# Tuning an antibody against a ParE-like toxin

The surface this antibody covers runs from the target's first strand, through a short loop and onto the helices that follow, mixing hydrophobic side chains with polar and charged ones. The target is a ParE-like toxin domain-containing protein from Candidatus Uhrbacteria, and the binder is an antibody Fv.

Target sequence: MKIIIASSFDRDYQKLPQELQRVADKQIELLSADLAHPSLRLKKLGGHAHTWEIRISKGYRILIEFEGSTMILYRVGPHNITRRPV

Starting design: VH: EVQLVESGGGLVQPGGSLRLSCEASEIISEFYRMNWVRQAPGKGLEWVSIIWYETITYYADSVKGRFTISRDNSKNTMYLQMNSLRAEDTAVYYCARQKGVRILDFWGQGTLVTVSS VL: QSVLTQPPSVSAAPGQKVTISCSGSSSNIGSYSVSWYQQLPGTAPKLLIYDNNKRPSGIPDRFSGSKSGTSATLGITGLQTGDEADYYCGTKDSSINGVVFGGGTKLTVL

Co-folded model of the target and the binder:
Amino acid sequence: MKIIIASSFDRDYQKLPQELQRVADKQIELLSADLAHPSLRLKKLGGHAHTWEIRISKGYRILIEFEGSTMILYRVGPHNITRRPV
Amino acid sequence: EVQLVESGGGLVQPGGSLRLSCEASEIISEFYRMNWVRQAPGKGLEWVSIIWYETITYYADSVKGRFTISRDNSKNTMYLQMNSLRAEDTAVYYCARQKGVRILDFWGQGTLVTVSS
Amino acid sequence: QSVLTQPPSVSAAPGQKVTISCSGSSSNIGSYSVSWYQQLPGTAPKLLIYDNNKRPSGIPDRFSGSKSGTSATLGITGLQTGDEADYYCGTKDSSINGVVFGGGTKLTVL
């Protein structure tokens, strides 16, 4: 499974406190190794055909879009980003 | 464990171009950010450029617009295309793997670039 | 010009202790963890300390790191002639996209 990092994700990521950047990095590594890992809590977002989320911590998420065998990481931040998928 | 080997350094005139390569001894996941760091003779370390996956790149102000970082994961190799070279670009250029936030955990041996007429 | 300030040199006799300081600001050391790199003469830099005070595998415990406020310190005890090297602190700065390095400190073991 190929991962692409969107520039919007990197802009969000750069604004995170360092401890959340570390947790995000850990979860991205898990995602690349095992999409089914239980700590990811992979969940499809309603209202979007290809939009999913994974948990990085209490109150923080990564938004993922699947295109074939590619995962596009396009947002990271507080839980409310799940209400506005791209 | 991971060995990084730089190549492509040499003597070039001001205004010239060089392409540096950094080959890893084993596959480095795109997850790891890769960096170029340079050191002018008798001087300290200066960060030059970073790449994360194939699409996220950043450059030091001193090289922006002149240098381009890229990677070819099929060849397990990172590149630094250096154009419009200046005397102040003379340095040993290191490639380095990044772990986490700004931790450079493996370094290559360096390749010397000399910009002189 | 580095935003991180290190003394240009320090020296001590074998068996003694030295500390090497790295002074920054709230935009770097005050907000982000610090790493230290050792560069032996004629060689590439090597990671010595990460996350302020952690040692990679193979680094002996006579090397230590700490951080307080906007300053970081590398401590070296039981000095050996093989410790003679340049030492660099490195961190993130909120205004800079790459690693910010200190100017380096040359350790001489007399």

All structures and binding effects here come from computer prediction, with nothing measured at the bench. Numbering runs sequentially along each chain, and antibody residues are marked heavy or light. Each variant is built from and compared with the working design, the best one so far.

## Heavy Y58R + light S33N

Q: What do heavy Y58R + light S33N do?

A: The pair is predicted to be harmless, with no real gain. In CDR-H2, arginine turns tyrosine's hydrogen bond to target D10 into a salt bridge and reaches target Q14. In CDR-L1, asparagine keeps the backbone bond to target Q18 but loses serine's other bonds to target Q18 and R22. These effects may cancel, and the starting design stays.

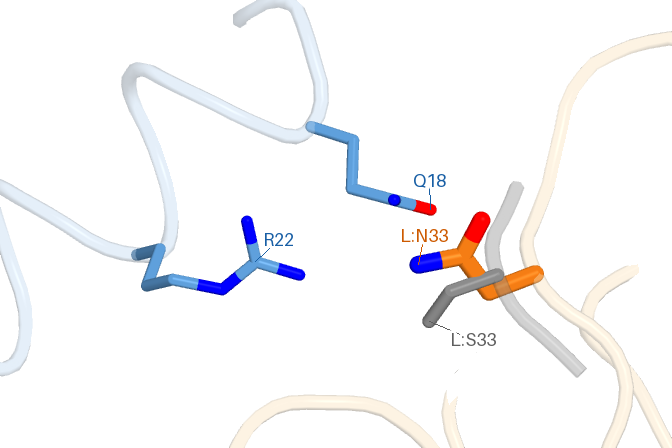
Light S33N beside target Q18 and R22, with the old side chain gray, the new one orange and target residues blue. These views use one predicted model apiece and draw its polar contacts as dashes; some don't hold up in repeat predictions, and the text doesn't count them.

## Heavy R33A + light S33R

Q: How do heavy R33A + light S33R fare?

A: They are predicted to be very harmful, with no reliable binding arrangement. Heavy R33, in CDR-H1, normally hydrogen-bonds to target Y13 and forms a salt bridge with target D25. Alanine can do neither. Light S33R also puts a positive charge near target R22, so either replacement could be responsible. Both are dropped.

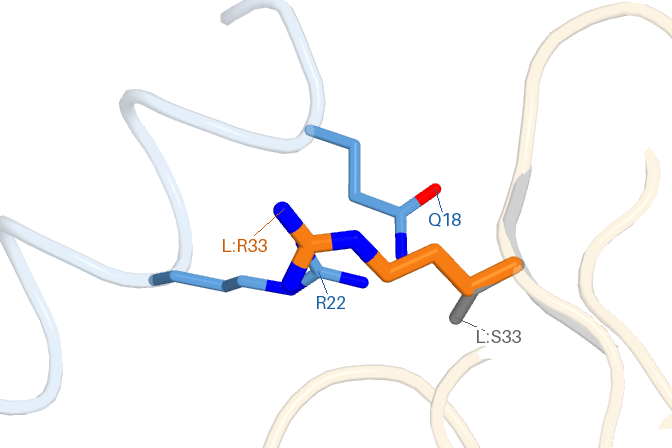
Light S33R near target Q18 and R22, with the variant overlaid on the earlier pose.

## Heavy R33V + light S33T

Q: What about heavy R33V + light S33T?

A: This variant is also predicted to be very harmful and is set aside, its placement again uncertain. Threonine preserves serine's hydroxyl, whereas valine lacks arginine's reach and charge. Losing the links to target Y13 and D25 seems the likelier cause.

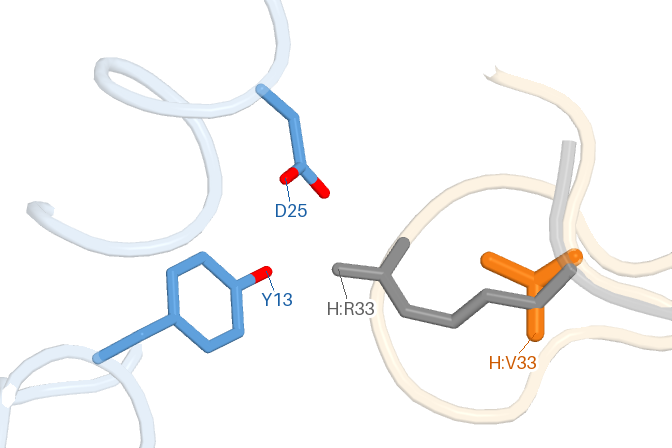
Heavy R33V near target Y13 and D25, with the variant overlaid on the earlier pose.

## Light S31K + Y32N

Q: What follows from light S31K + Y32N in CDR-L1?

A: The combination is predicted to be helpful and becomes the working design. Lysine, like the serine before it, only grazes target Q18, and asparagine touches that residue less than tyrosine does. Light K92 in CDR-L3 switches its hydrogen bond from target Q14 to Q21. These contacts do not clearly explain the gain.

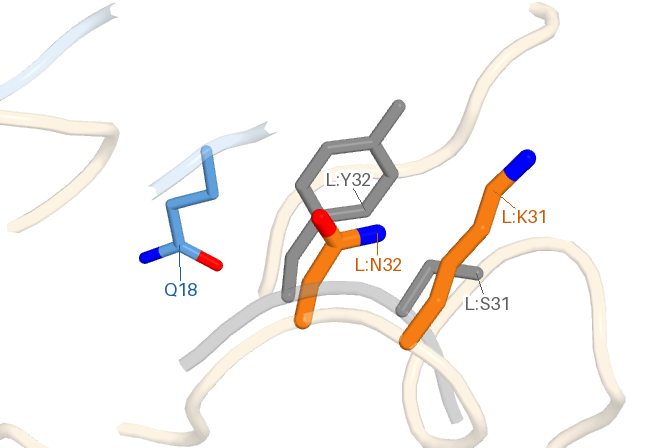
Light S31K and Y32N beside target Q18.

## Heavy Y58H + I103G

Q: How does the design respond to heavy Y58H + I103G?

A: The change is predicted to be helpful, and both replacements carry forward. Histidine keeps the hydrogen bond to target D10 with a smaller ring. Heavy 103, in CDR-H3, has no lasting target contact before or after.

Elsewhere, heavy W52 gains contact with target Y13, heavy V101 meets target R22, and light K92 recovers its bond to target Q14. Heavy F31 loses target I28, and heavy R33 stops resting against target Y13 but keeps its hydrogen bond. The loops may settle more comfortably, though neither replacement can take sole credit.

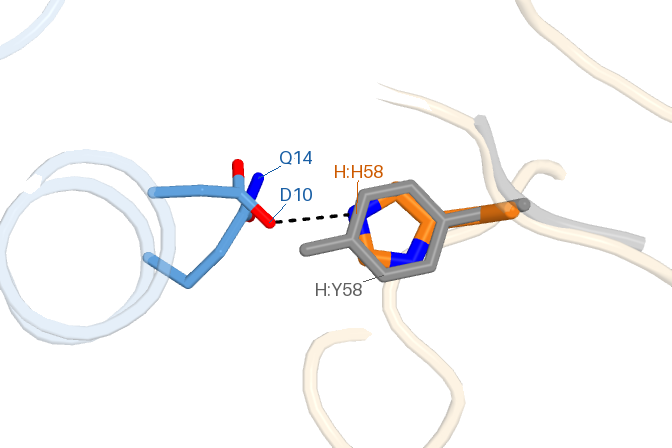
Heavy Y58H beside target D10 and Q14.

## Heavy S29F + light I96N

Q: Where do heavy S29F + light I96N lead?

A: They are predicted to be very harmful, so the working design stands. Neither original residue holds a steady target contact, and the new phenylalanine in CDR-H1 makes none. Yet the antibody sits differently, with light N96 in CDR-L3 brushing target I4.

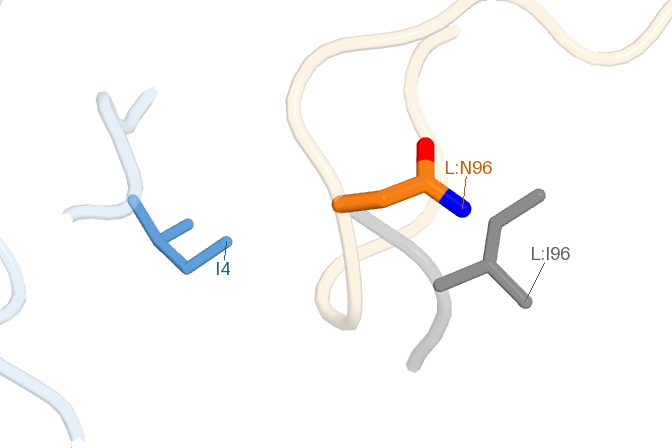
Light I96N near target I4, with the old binder overlaid on the new pose.

## Light N53S + I96N

Q: What is the effect of light N53S + I96N?

A: This pair too is predicted to be very harmful and is discarded. Light 53, in CDR-L2, makes no stable target contact as either residue. The binding orientation changes again, leaving light N96 faintly touching target K2 and I4.

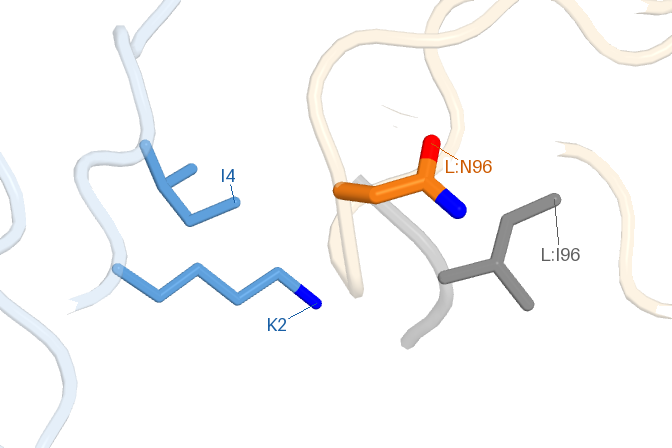
Light I96N near target K2 and I4, with the old binder overlaid on the new pose.

## Heavy I28P + light I96N

Q: And heavy I28P + light I96N?

A: Once more the variant is predicted to be very harmful and is not kept. Heavy 28, in CDR-H1, has no consistent target contact either way, while light N96 skims target K2 and I4 from an altered position. Light I96N, common to all three repositioned variants, is the main suspect, although it is never tested alone. The isoleucine may support the antibody's own loops in a way polar asparagine cannot.

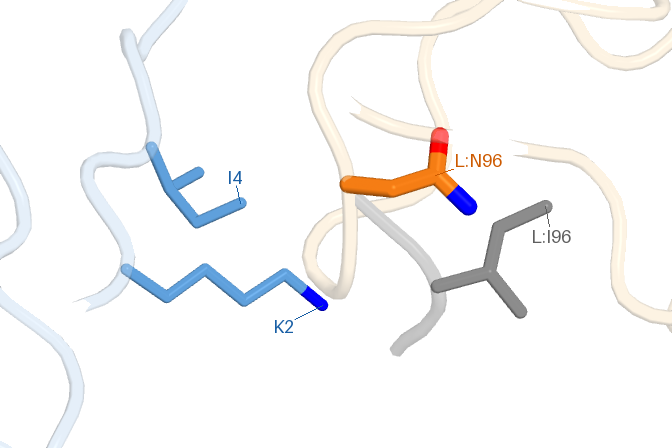
Light I96N near target K2 and I4, with the old binder overlaid on the new pose.

## Heavy I56T + G100R

Q: What happens with heavy I56T + G100R?

A: Together they are predicted to be harmful, and neither is retained. In CDR-H2, threonine keeps isoleucine's contact with target D10 but loses target I5. In CDR-H3, where glycine only grazes target D25, arginine lies against target D25 and K26 and forms a salt bridge with target E29. Meanwhile heavy F31 shifts from target D25 to I3 and S32, and heavy W52 and Y53 both lose target I28. The lost hydrophobic contact may outweigh the new charge pair.

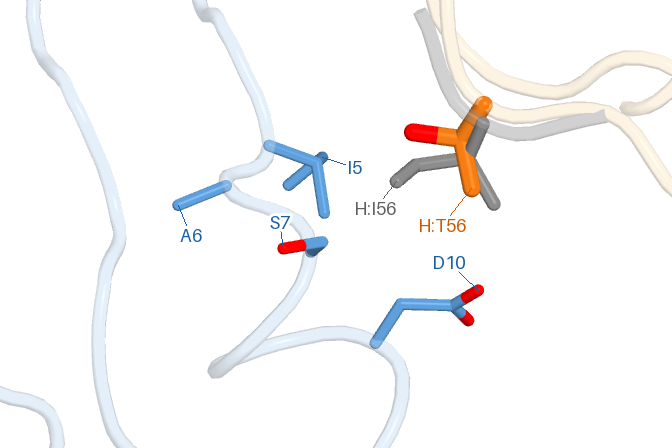
Heavy I56T beside target I5, A6, S7 and D10.

## Heavy Y53W + light S33R

Q: How do heavy Y53W + light S33R compare with the working design?

A: The prediction is that they are very harmful, so both are dropped. In CDR-H2, tryptophan keeps tyrosine's contacts with target I3 and I5 but misses target I28, as heavy W52 now does too. Heavy T55 loses its hydrogen bond to the target I5 backbone, and heavy E54 its salt bridge with target K2. Light R33 pairs with target E19, but crowds the like-charged target R22, to which serine hydrogen-bonds. Bulk and repulsion could both contribute.

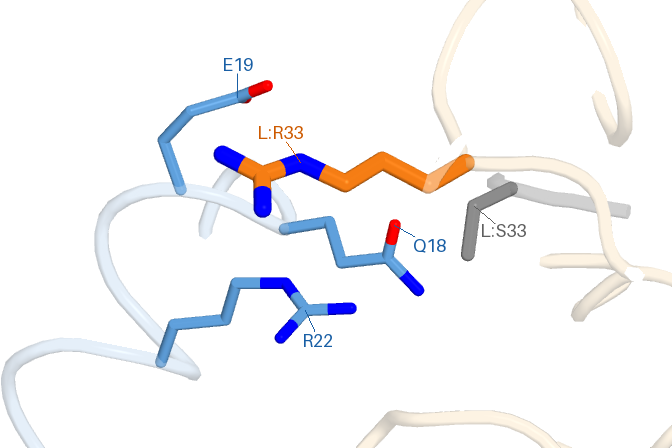
Light S33R beside target Q18, E19 and R22.

## Heavy T55N + G100M

Q: What comes of heavy T55N + G100M?

A: This variant is predicted to be very harmful, yields no trustworthy docking and is left behind. Asparagine may not reproduce threonine's bond to the target I5 backbone. Methionine adds bulk near target D25, where glycine may provide needed room or flexibility. The two effects cannot be separated.

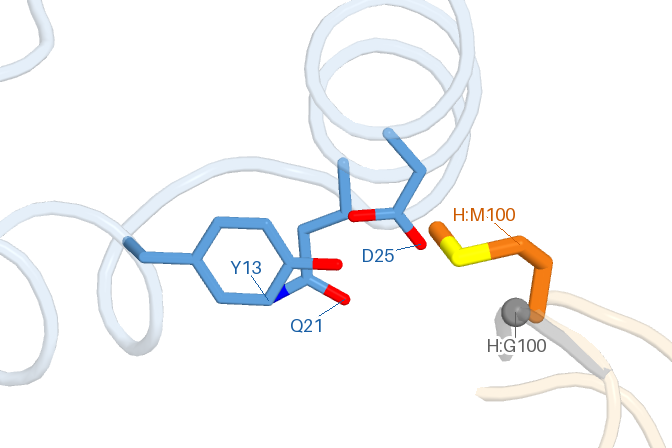
Heavy G100M near target Y13, Q21 and D25, with the variant overlaid on the earlier pose.

## Heavy I56T + light N32Y

Q: What do heavy I56T + light N32Y change?

A: They are predicted to be harmful, leaving the working design in place. The restored tyrosine leans more fully against target Q18. Threonine keeps both target I5 and D10 this time, but neighboring heavy T55 loses its bond to the target backbone. Both heavy I56T variants loosen a contact with target I5, suggesting that isoleucine steadies this region, though undoing light Y32N may also cost something.

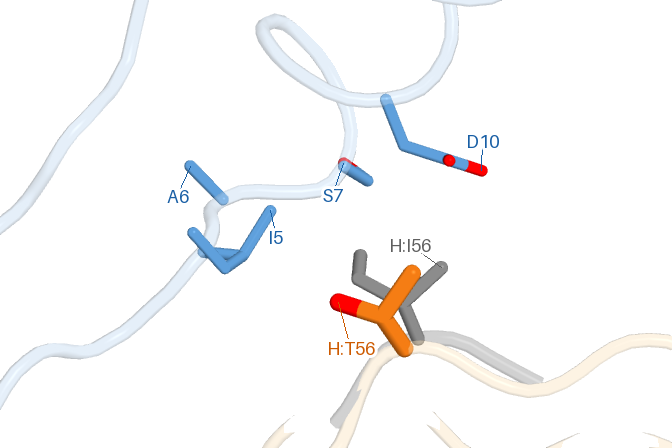
Heavy I56T beside target I5, A6, S7 and D10.

## Heavy W52K + I56F

Q: How does CDR-H2 take heavy W52K + I56F?

A: The pair is predicted to be very harmful and is rejected, with no dependable placement on the target. Heavy W52 normally rests against target F9, Y13 and I28, a largely hydrophobic patch ill suited to a charged lysine. Phenylalanine may also be too bulky for isoleucine's spot beside target I5 and D10.

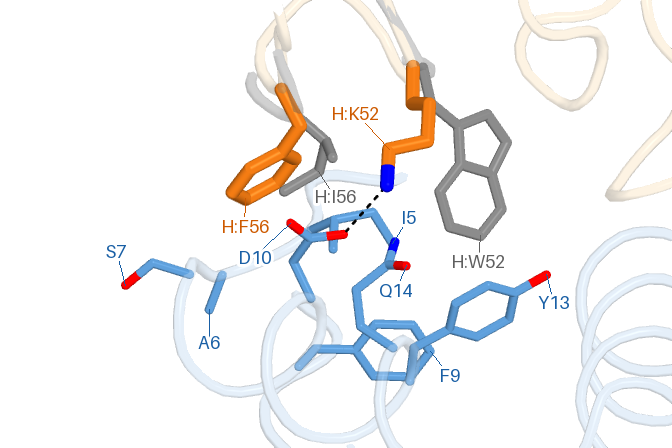
Heavy W52K and I56F with target I5, A6, S7, F9, D10, Y13 and Q14.

## Heavy R33I + light N97T

Q: What results from heavy R33I + light N97T?

A: These replacements are predicted to be very harmful and go no further. Isoleucine loses arginine's bonds to target Y13 and D25, and heavy W52 slips off target I28. In CDR-L3, threonine makes less contact with target Q14 than asparagine does. Every variant lacking heavy R33 fares much worse, which suggests it is an anchor, though each carries another replacement.

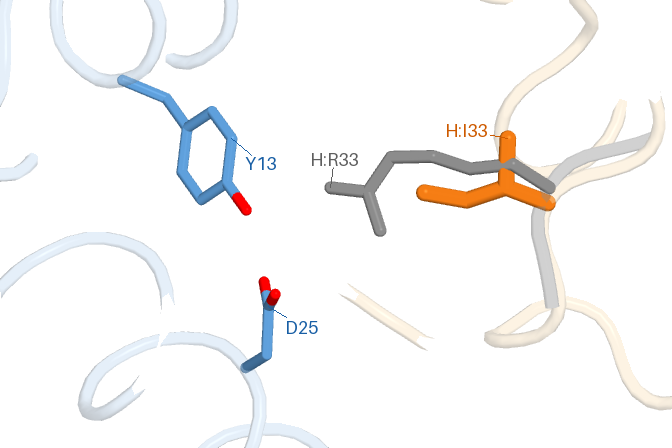
Heavy R33I beside target Y13 and D25.

## Heavy E30H + L104P

Q: How do heavy E30H + L104P turn out?

A: They are predicted to be helpful and join the working design. Neither heavy 30 in CDR-H1 nor heavy 104 in CDR-H3 steadily touches the target, before or after, and heavy E54 loses its salt bridge with target K2. The contacts leave the gain unexplained. Proline might stiffen CDR-H3, or removing glutamate might ease repulsion from the acidic target D25 and E29.

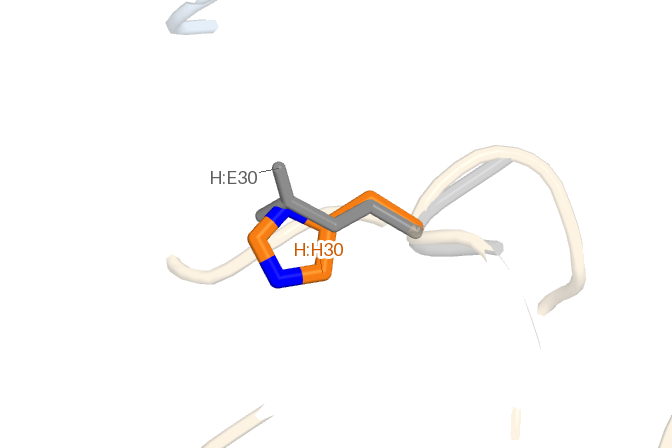
Heavy E30H, with no target residue close enough to draw.

## Heavy Y53E + H58N

Q: What do heavy Y53E + H58N do in CDR-H2?

A: The variant is predicted to be very harmful and is not adopted. Tyrosine covers target I3, I5 and I28, while glutamate reaches only I5 and brings charge to a hydrophobic patch. Asparagine loses histidine's hydrogen bond to target D10. Both losses plausibly matter.

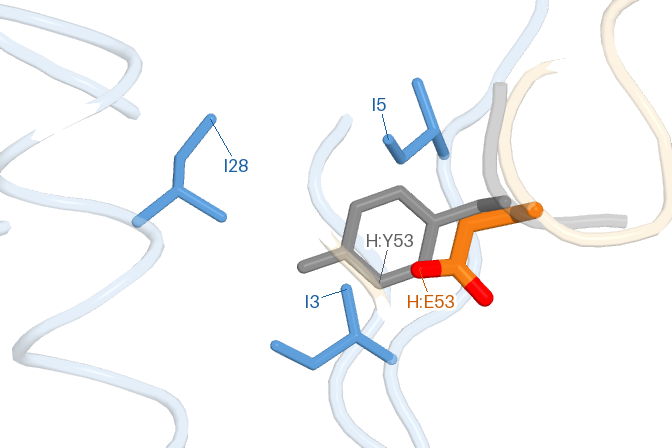
Heavy Y53E beside target I3, I5 and I28.

## The resulting design and what the target wants

The best design carries heavy E30H + Y58H + I103G + L104P and light S31K + Y32N. It is predicted to bind far better than the start, with a confidently modelled interface in which light N32 now hydrogen-bonds to target Q18.

Final design: VH: EVQLVESGGGLVQPGGSLRLSCEASEIISHFYRMNWVRQAPGKGLEWVSIIWYETITHYADSVKGRFTISRDNSKNTMYLQMNSLRAEDTAVYYCARQKGVRGPDFWGQGTLVTVSS VL: QSVLTQPPSVSAAPGQKVTISCSGSSSNIGKNSVSWYQQLPGTAPKLLIYDNNKRPSGIPDRFSGSKSGTSATLGITGLQTGDEADYYCGTKDSSINGVVFGGGTKLTVL

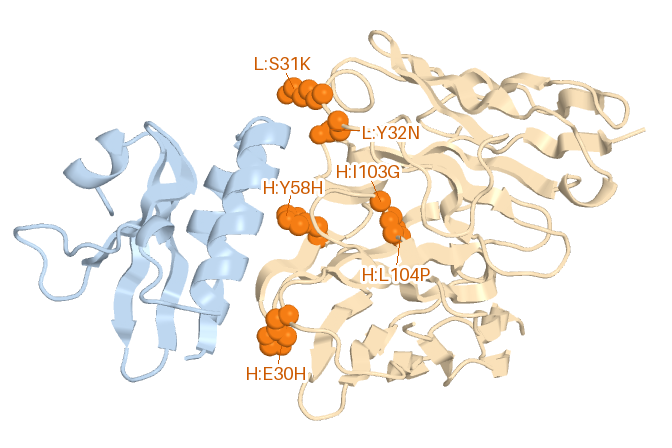
The whole final complex, with the target pale blue, the binder pale orange and side chains that differ from the start as orange spheres.

The predictions favor a hydrophobic CDR-H2: aromatic heavy W52 and Y53 over target I3, I5, F9, Y13 and I28, with heavy I56 against target I5. Around it, they favor the long, positive heavy R33 for target Y13 and D25, heavy T55's hydroxyl for the target I5 backbone, and a hydrogen-bonding partner such as heavy H58 for target D10. On the light chain, the preferred model places small, polar N32 and S33 at target Q18, acidic D51 at target R22, and K92 within bonding reach of target Q14 and Q21.

Since replacements come in pairs, individual effects remain inferences. Still, the predictions argue against charge at heavy 52 or 53, shorter nonpolar residues at heavy 33, threonine at heavy 56, bulk at heavy 100, arginine at light 33 and asparagine at light 96. They favor preserving the main contacts while adjusting the loops around them.